# Shaping a nanobody against a Salmonella pilus biosynthesis protein

An isoleucine on a β-strand marks the middle of this site, flanked by two tryptophans and close to a helix bearing two glutamates. The target was the toxin co-regulated pilus biosynthesis Q family protein from Salmonella enterica, possibly just one domain of it, and the binder was a 114-residue nanobody (VHH).

Target sequence: MSTPTPQLTGTPVKALSSGPEWKAAAGITLQESLTAWAEKADCPNGGHWIVIWQTPVDYLVEAPLTFRGSFESALDQVFDLYRPAEKRLYAEASRAQCLVSVTGRPVDR

Starting nanobody: QVQLVETGGGLVQPGGSLRLSCTASGFTFSLYPMTWYRQAPGKQRELVAVISRKDNHGNYTDSVRGRFTISRDNTKNMVYLQMNSLKPEDTAVYYCNVNGGNSWGQGTQVTVSS

The two are predicted to dock like this:
């Protein structure tokens, strides 16, 4: 097991290392941010993703957020960030339908 | 503030067609995806179709895919559901909504019966 010398040779530029960026601007709601992300996310089965927001609960993004990776990875990251929020949000993604369902109740009912 | 008015329902025989319309107001229509839901007696309200705001692209549940088409006209603040090859199990009250909205219209009844 080796870690190369952690690289403290300066990275000379703003290299992106892991795919597209997904940004949520301060002052925009979480629902609006994820709606915009989904419209840019290509579905493996053709078409684009759509987020179905099935709860009255929403949050204002308080500071700019940036995530990198696939759309699904960005979704995982942002919902992990909001996991401690007072009113819980639950998300399920269906790759077969290219839908993300956001609810205020756990999956079972 | 948000208002949704569904029209176009009716009684139709199996195999028939109907076109539902939804007029939306009280929000900036072109900024939001729009949805159609339906609710049959004794059942939970279920998603039927959703249309993006950006490229007029629709997604559908498996039970209606290939038979129903969602579309929108952002200049008229309208969303539509073209329903072809109707089956008795499509009988329900149909509702449109803005994605994330908590306000509902009265819906429009679709009855498919021989």
């Amino acid at each position: 097991m080796s870690t190369p010398t952690p690289q403290l040779t300066g990275t000379p530029v703003k290299a992106l290392s892991s795919g597209p960026e997904w940004k949520a601007a301060a002052g925009i709601t979480l629902q609006e941010s994820l709606t915009a992300w989904a419209e840019k996310a290509d579905c493996p089965n053709g078409g684009h993703w759509i987020v179905i927001w099935q709860t009255p609960v929403d949050y204002l993004v308080e500071a700019p957020l940036t995530f990198r990776g696939s759309f699904e990875s960005a979704l995982d990251q942002v919902f992990d960030l909001y996991r401690p929020a007072e009113k819980r949000l639950y998300a399920e993604a269906s790759r077969a339908q290219c839908l993300v369902s956001v609810t205020g109740r756990p999956v079972d009912r | 503030q948000v208002q949704l008015v569904e029209t176009g329902g009716g009684l139709v025989q199996p195999g028939g067609s109907l076109r539902l319309s939804c007029t939306a107001s009280g929000f900036t229509f072109s900024l939001y995806p729009m949805t159609w839901y339906r609710q049959a007696p004794g059942k939970q309200r279920e998603l039927v179709a959703v249309i993006s705001r950006k490229d007029n692209h629709g997604n559908y549940t498996d039970s209606v895919r290939g038979r129903f088409t969602i579309s929108r006209d952002n200049t008229k603040n309208m969303v539509y559901l073209q329903m072809n090859s109707l089956k008795p199990e499509d009988t329900a009250v149909y509702y449109c909504n803005v994605n994330g909205g908590n306000s509902w219209g009265q819906g429009t009844q679709v009855t498919v019966s021989s």

All structures and outcomes here were computed, by comparing predicted interfaces, and none was measured. Each round edited the best design so far, called the parent. Numbering runs sequentially along each chain and follows no antibody scheme.

## CDR2 along the strand and helix

Round 1 combined p.Val50Met and p.Ile51Leu in CDR2 and was predicted to impair binding severely. The binder's Val50 had rested against target Ile50 and Ile52, while its Ile51 only grazed target Ile50. The variant could not be placed with confidence. Methionine may have been too long for this hydrophobic patch, or leucine may have disturbed the loop's base.

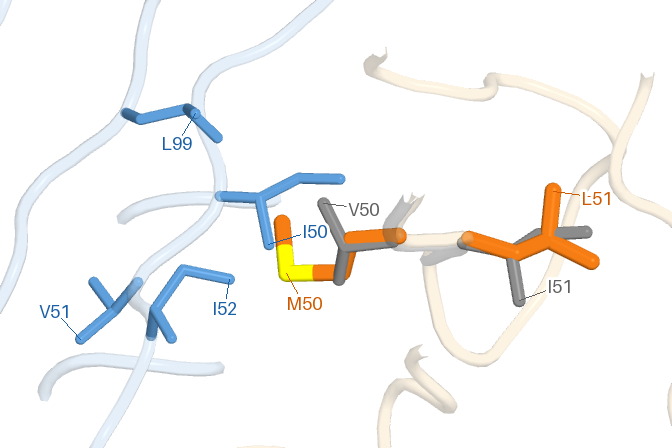
Edits p.Val50Met and p.Ile51Leu laid onto the parent's pose near target Ile50, Val51, Ile52 and Leu99, with old side chains gray, new ones orange and target residues blue. Here and below, any dashes link polar atoms that lie close in one sampled model; the discussion ignores those that don't recur across predictions.

In round 2, p.Ser52Val alone was predicted to impair binding sharply. This CDR2 serine had only brushed target Ile50, yet with valine no reliable pose emerged. So light a contact does not explain the loss, though the position may have had little room for anything larger.

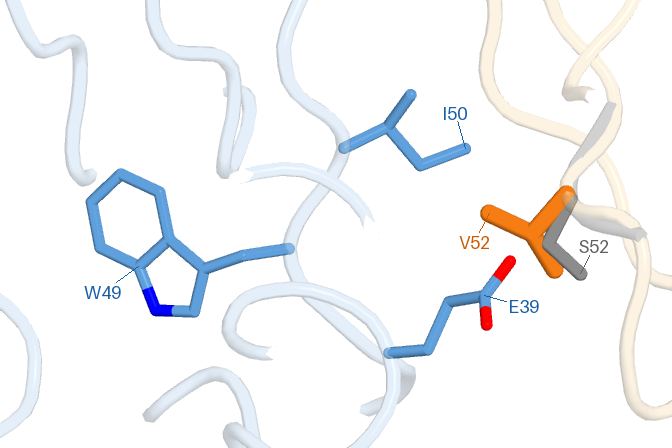
Edit p.Ser52Val laid onto the parent's pose, beside target Glu39, Trp49 and Ile50.

Round 3 paired p.Tyr32Leu in CDR1 with p.Lys54Leu in CDR2, and predicted binding was greatly impaired. The tyrosine had lain at the fringe of target Glu32, and the lysine at the fringe of Glu39. No dependable pose remained. Two greasy side chains would be poor company for an acidic helix, but their effects could not be separated. The starting design stayed the parent.

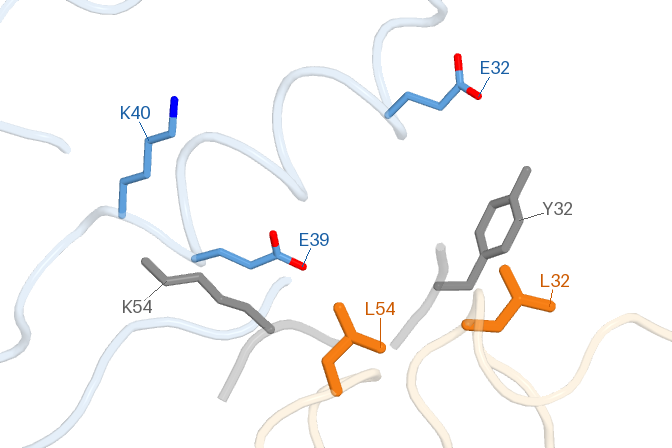
Edits p.Lys54Leu and p.Tyr32Leu with target Glu32, Glu39 and Lys40.

## CDR2's far end and the neighboring loops

Round 4 brought p.Asn59Ser in CDR2 and p.Asn102Gly in CDR3, which together were predicted to improve binding. Asn59 had leaned on target Ile50 and Leu99 and hydrogen-bonded to the backbone of Gln97 and Cys98. Serine kept only the Gln97 bond, and Gly102 gave up a faint contact with target Pro56.

Elsewhere, binder Pro33 reached target Ile50, binder Val50 reached target Leu99, and framework Tyr37 bonded to target Gln54. Trimming the side chains may have let the surfaces settle together. Both edits were carried forward.

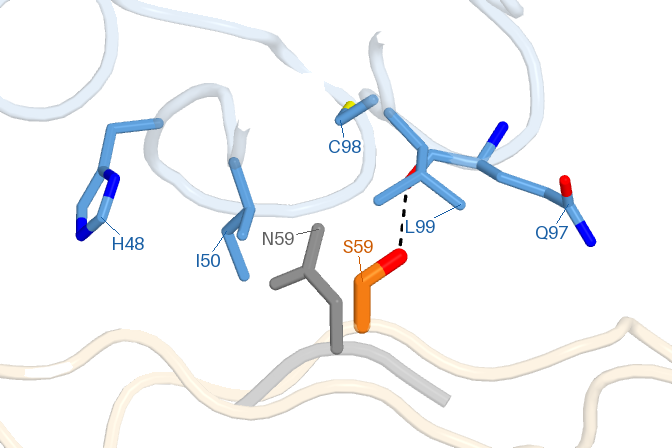
Edit p.Asn59Ser among target His48, Ile50, Gln97, Cys98 and Leu99.

With p.Tyr32Lys and p.Ser59Gly, round 5 was also predicted to improve binding. Tyr32 had skimmed target Gln31, whereas lysine made no lasting contact. Gly59 lost the bond to target Gln97 and merely grazed Ile50 and Leu99, and the packing just gained by binder Pro33 and Val50 disappeared. These contacts do not account for the gain, although a positive charge near the acidic helix might have helped. This variant became the parent.

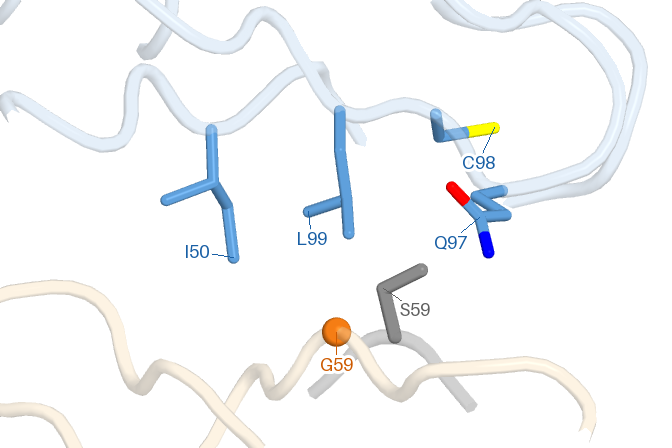
Edit p.Ser59Gly near target Ile50, Gln97, Cys98 and Leu99.

Round 6 made three CDR2 edits, p.Ser52Asp, p.Arg53Trp and p.Gly59Arg, and was predicted to impair binding heavily. Arg53 had formed salt bridges with target Glu32 and Glu39 while lying against Thr35; tryptophan held nothing steadily. The pose shifted, with Asp52 bonding to target His48, and Arg59 bonding to the backbone of His48 and Gln97 and covering Ile50 and Leu99. Those additions apparently could not replace the charge pairing on the helix, and the edits were dropped.

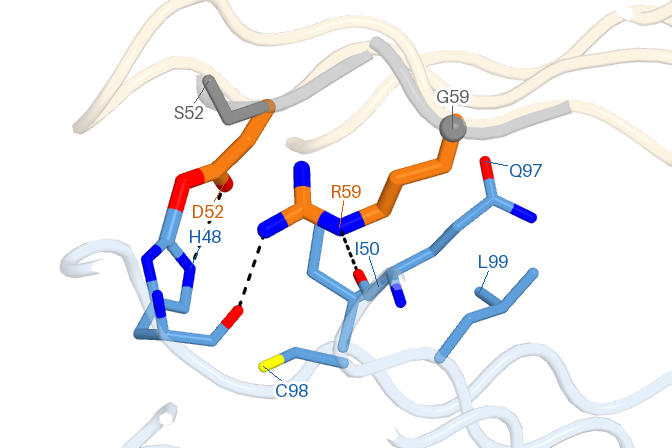
Edits p.Gly59Arg and p.Ser52Asp near target His48, Ile50, Gln97 and Leu99, with the parent laid onto the new pose.

A large impairment of binding was predicted for round 7, which joined p.His57Asn in CDR2 to p.Asn99Leu in CDR3. His57 had contacted target Gly47, His48 and Ile50. Asn99 had hydrogen-bonded to the backbone of target Val51 and Trp53, a job that leucine's side chain cannot do. The nanobody docked differently, with Asn57 at target Gln54 and the new leucine against target Glu92 and Leu99. Losing the strand bonds plausibly contributed, and the parent stood.

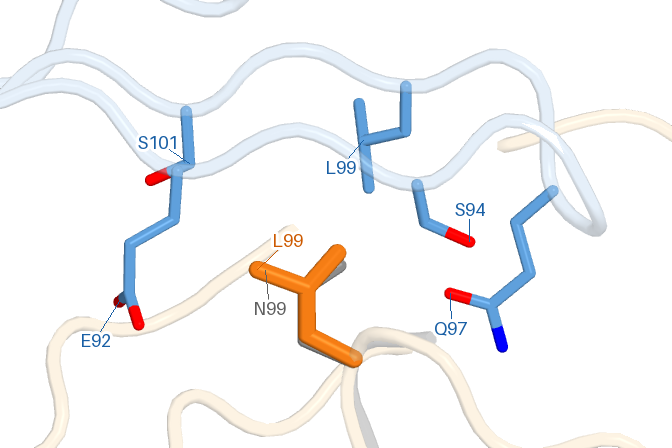
Edit p.Asn99Leu near target Glu92, Ser94, Gln97 and Leu99, with the parent laid onto the new pose.

## CDR1 and CDR2 between helix and strand

The single CDR1 edit of round 8, p.Pro33Asn, was predicted to improve binding. Proline had sat against target Thr35, whereas asparagine hydrogen-bonded to the backbone of target Val51. An exposed strand edge offers unpaired backbone groups, and an amide probably suited them better than a proline ring.

Binder Ser52 also settled onto target Ile50, and binder Lys54 bonded to the backbone of target Glu39. His57 lost its contact with target Gly47, and Asn99 its backbone bond to target Gln31. Asn33 was kept.

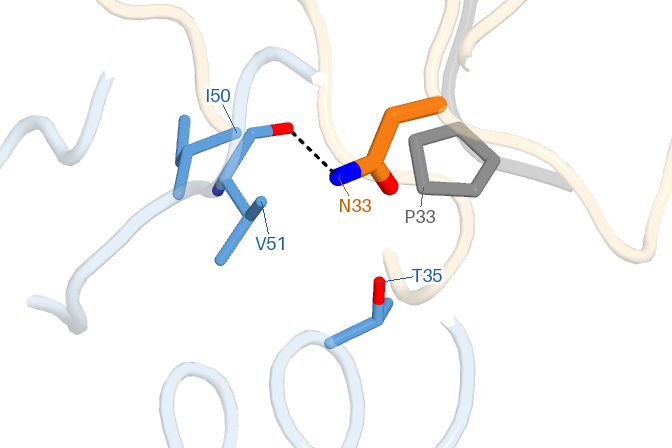
Edit p.Pro33Asn beside target Thr35, Ile50 and Val51.

Round 9 tried p.Arg53Leu with p.Gly58Arg, both in CDR2, and the pair was predicted to impair binding drastically. Leucine could not reproduce the salt bridges to target Glu32 and Glu39, and arginine put bulk where glycine had just skirted target Ile50. The complex had no trustworthy pose. The missing salt bridges were a likely cause, though crowding at position 58 could have added to it.

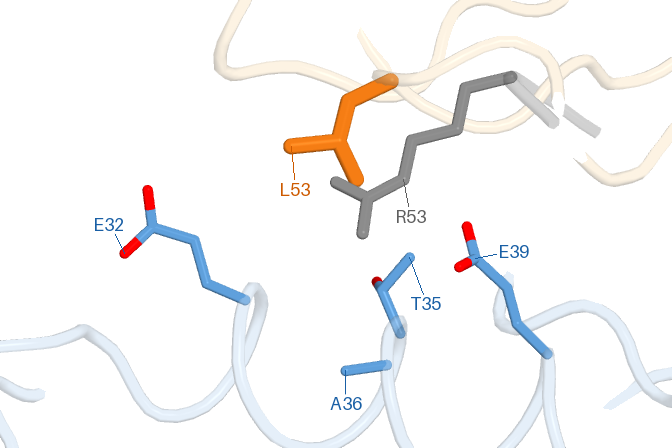
Edit p.Arg53Leu facing target Glu32, Thr35, Ala36 and Glu39.

In round 10, the CDR2 edits p.Val50Pro, p.Asn56Gly and p.Gly59Lys were together predicted to improve binding. Proline preserved valine's compact packing on target Ile50 and Ile52, and position 56 had no steady contact before or after. Where glycine had hardly reached the target, Lys59 lay along Trp49, Ile50, Cys98 and Leu99 and bonded to the backbone of His48. Binder Lys32 also gained a bond to target Gln31.

Lysine's long hydrocarbon stem and polar tip seemed well matched to a greasy surface bordered by backbone, but it was not tested alone. All three edits entered the parent.

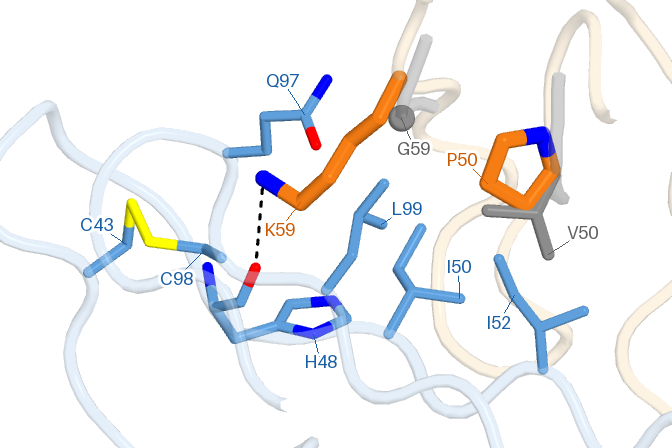
Edits p.Gly59Lys and p.Val50Pro with target Cys43, His48, Ile50, Ile52, Cys98 and Leu99.

## CDR3 and the strand edge

Round 11, with p.His57Phe in CDR2 and p.Gly100Pro and p.Gly101Thr in CDR3, was predicted to impair binding. Position 57 stayed marginal with either ring. Gly100 had paired backbone to backbone with target Trp53; proline, which lacks an amide hydrogen, only pressed against Trp53 and Gln31. Thr101 took over the pairing and reached target Gln54 and Thr55, while binder Lys32 lost target Gln31. The rearranged loop may have fitted the strand less comfortably, and it was not retained.

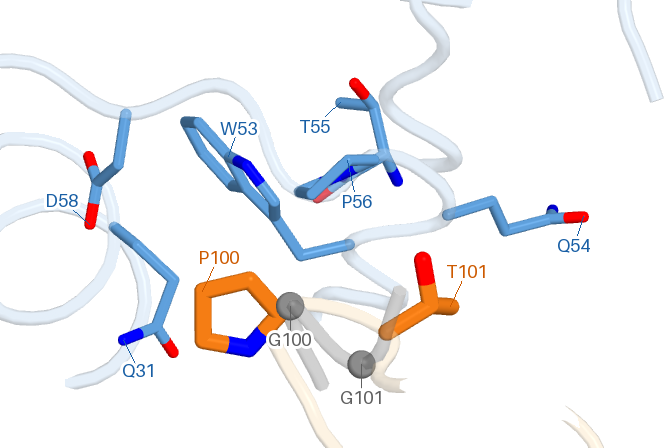
Edits p.Gly100Pro and p.Gly101Thr near target Gln31, Trp53, Gln54, Thr55 and Pro56.

For round 12, p.Lys54Asn in CDR2 plus p.Gly100Met in CDR3, the predicted impairment of binding was large. Asn54 still touched target Glu39 but lacked lysine's bond to its backbone. Met100 lost the pairing with target Trp53, and neighboring Asn99 let go of target Val51 and Ile52. The Lys32 bond to target Gln31 went too. A side chain at position 100 may have pushed CDR3 off the strand, though the lost positive charge could also have mattered.

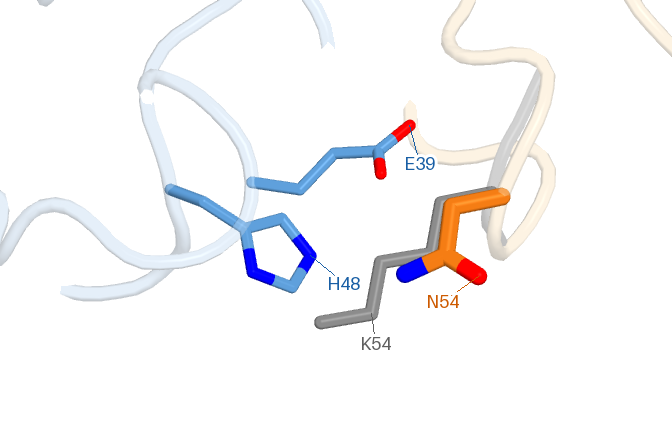
Edit p.Lys54Asn beside target Glu39 and His48.

Round 13 changed only CDR3, through p.Asn99Ser, and was predicted to impair binding. Serine kept a bond to the backbone of target Trp53 and found one to Gln31, which binder Lys32 released. It lost asparagine's bond to target Val51 and its packing on Ile52 and Trp53, although binder Pro50 gained contact with target Leu99. Serine was probably too short to span both backbone sites, so Asn99 stayed.

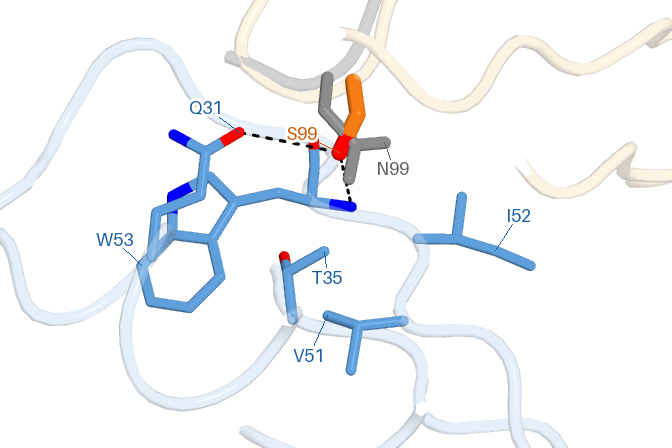
Edit p.Asn99Ser with target Gln31, Thr35, Val51, Ile52 and Trp53.

## The hydrophobic patch and its polar borders

On its own, p.Pro50Asp in round 14 was predicted to impair binding profoundly. The CDR2 proline had covered target Ile50 and Ile52, and with aspartate the nanobody found no convincing pose. Burying a carboxylate against two isoleucines strips away its water without supplying a partner, which likely explains the result.

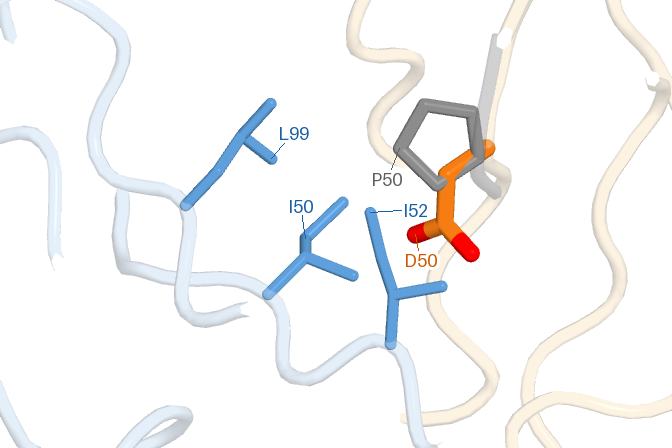
Edit p.Pro50Asp laid onto the parent's pose, over target Ile50, Ile52 and Leu99.

Round 15 coupled p.Arg53Ile in CDR2 with p.Gly102Ser in CDR3 and was predicted to impair binding by a wide margin. Isoleucine made no stable contact where arginine had bridged target Glu32 and Glu39, and binder Lys54 lost its bond to the target Glu39 backbone. Ser102 gained only some packing on target Pro56. As with tryptophan and leucine, an uncharged residue at position 53 seemed unable to hold the helix.

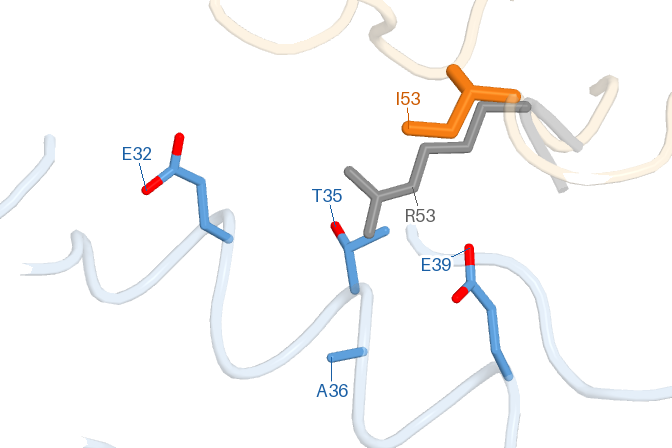
Edit p.Arg53Ile facing target Glu32, Thr35, Ala36 and Glu39.

Round 16 combined p.Ile51Leu and p.Ser52Leu in CDR2 with p.Asn99His in CDR3, and binding was predicted to be badly impaired. In the parent, Ser52 had fitted against target Ile50, Ile51 had grazed it, and Asn99 had bonded to the strand edge. The variant gave no credible pose. Extra bulk at position 52 or 99 could have been responsible, and a cost from Leu51 could not be excluded.

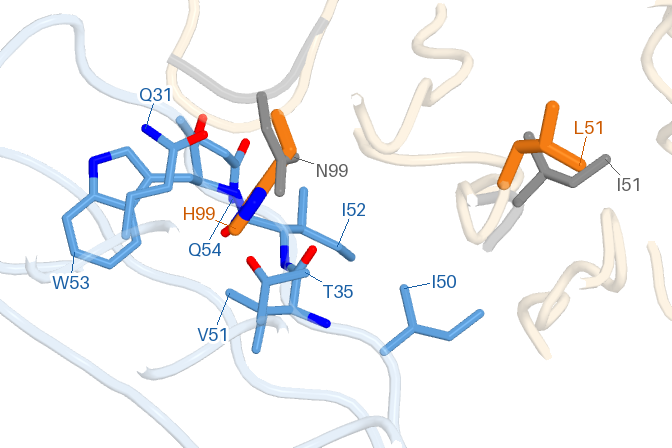
Edits p.Asn99His and p.Ile51Leu laid onto the parent's pose, near target Gln31, Ile50, Val51, Ile52 and Trp53.

In round 17, p.Asn99Glu by itself was predicted to impair binding strongly. Glutamate bonded only to target Gln31, which binder Lys32 again released, and all of asparagine's contacts with target Val51, Ile52 and Trp53 vanished. Asparagine can both donate and accept hydrogen bonds, while the longer, charged glutamate can only accept. This spot appeared to need both the amide's chemistry and its length.

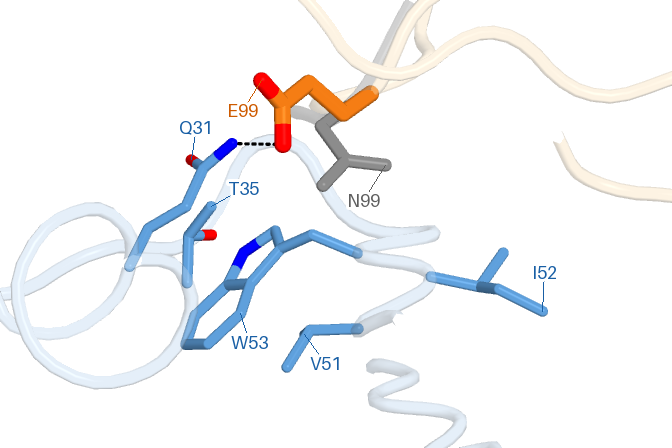
Edit p.Asn99Glu with target Gln31, Thr35, Val51, Ile52 and Trp53.

Round 18 introduced p.Asp55Ser and p.Lys59Arg in CDR2 with p.Gly101Pro in CDR3, a set predicted to impair binding. Ser55 lost aspartate's bond to target His48. Arg59 kept the His48 backbone bond and added one to target Gln97, but no longer packed on Trp49 or Cys98. Pro101 only skimmed target Gln54 to Pro56.

Binder Asn33, Tyr37 and Pro50 gained contacts, but Asn99 lost both strand bonds, perhaps because proline stiffened CDR3. No single edit could be blamed, and none was kept.

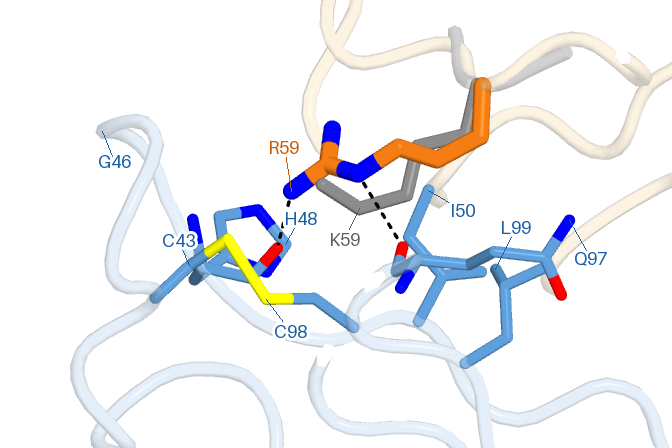
Edit p.Lys59Arg among target Cys43, His48, Ile50, Gln97, Cys98 and Leu99.

## The whole interface

The best design was the parent from round 10, carrying p.Tyr32Lys, p.Pro33Asn, p.Val50Pro, p.Asn56Gly, p.Asn59Lys and p.Asn102Gly relative to the start. Its interface was modelled with confidence, and it was predicted to bind far better than the starting nanobody.

Final nanobody: QVQLVETGGGLVQPGGSLRLSCTASGFTFSLKNMTWYRQAPGKQRELVAPISRKDGHGKYTDSVRGRFTISRDNTKNMVYLQMNSLKPEDTAVYYCNVNGGGSWGQGTQVTVSS

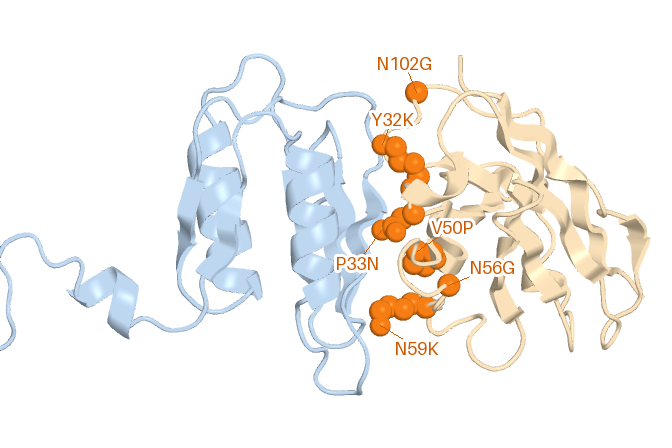
The whole final complex, with the target pale blue, the binder pale orange and side chains that differ from the start as orange spheres.

## What this target wants from a binder

Along the strand edge at target Val51 and Trp53, the predictions favored hydrogen bonds to backbone, supplied by binder Asn33, Asn99 and the main chain of Gly100. Over target Ile50 and Ile52, they favored compact nonpolar packing from valine or proline at binder position 50, supported by binder Thr35 and Leu47, with a small serine at position 52.

On the acidic helix, they favored positive charge, with binder Arg53 bridging target Glu32 and Glu39 and binder Lys54 alongside. Near target His48, the best design used Asp55 for a hydrogen bond and Lys59 to cover the adjoining hydrophobic surface, although position 59 also did well with small residues.

The clearest things to avoid, each shown by a single edit, were aspartate at binder position 50, valine at 52, and serine or glutamate at 99. Hydrophobic replacements for Arg53, substitutions at Gly100 or Gly101, and leucine at 51 also fared poorly in the predictions, but were only ever tried alongside other edits.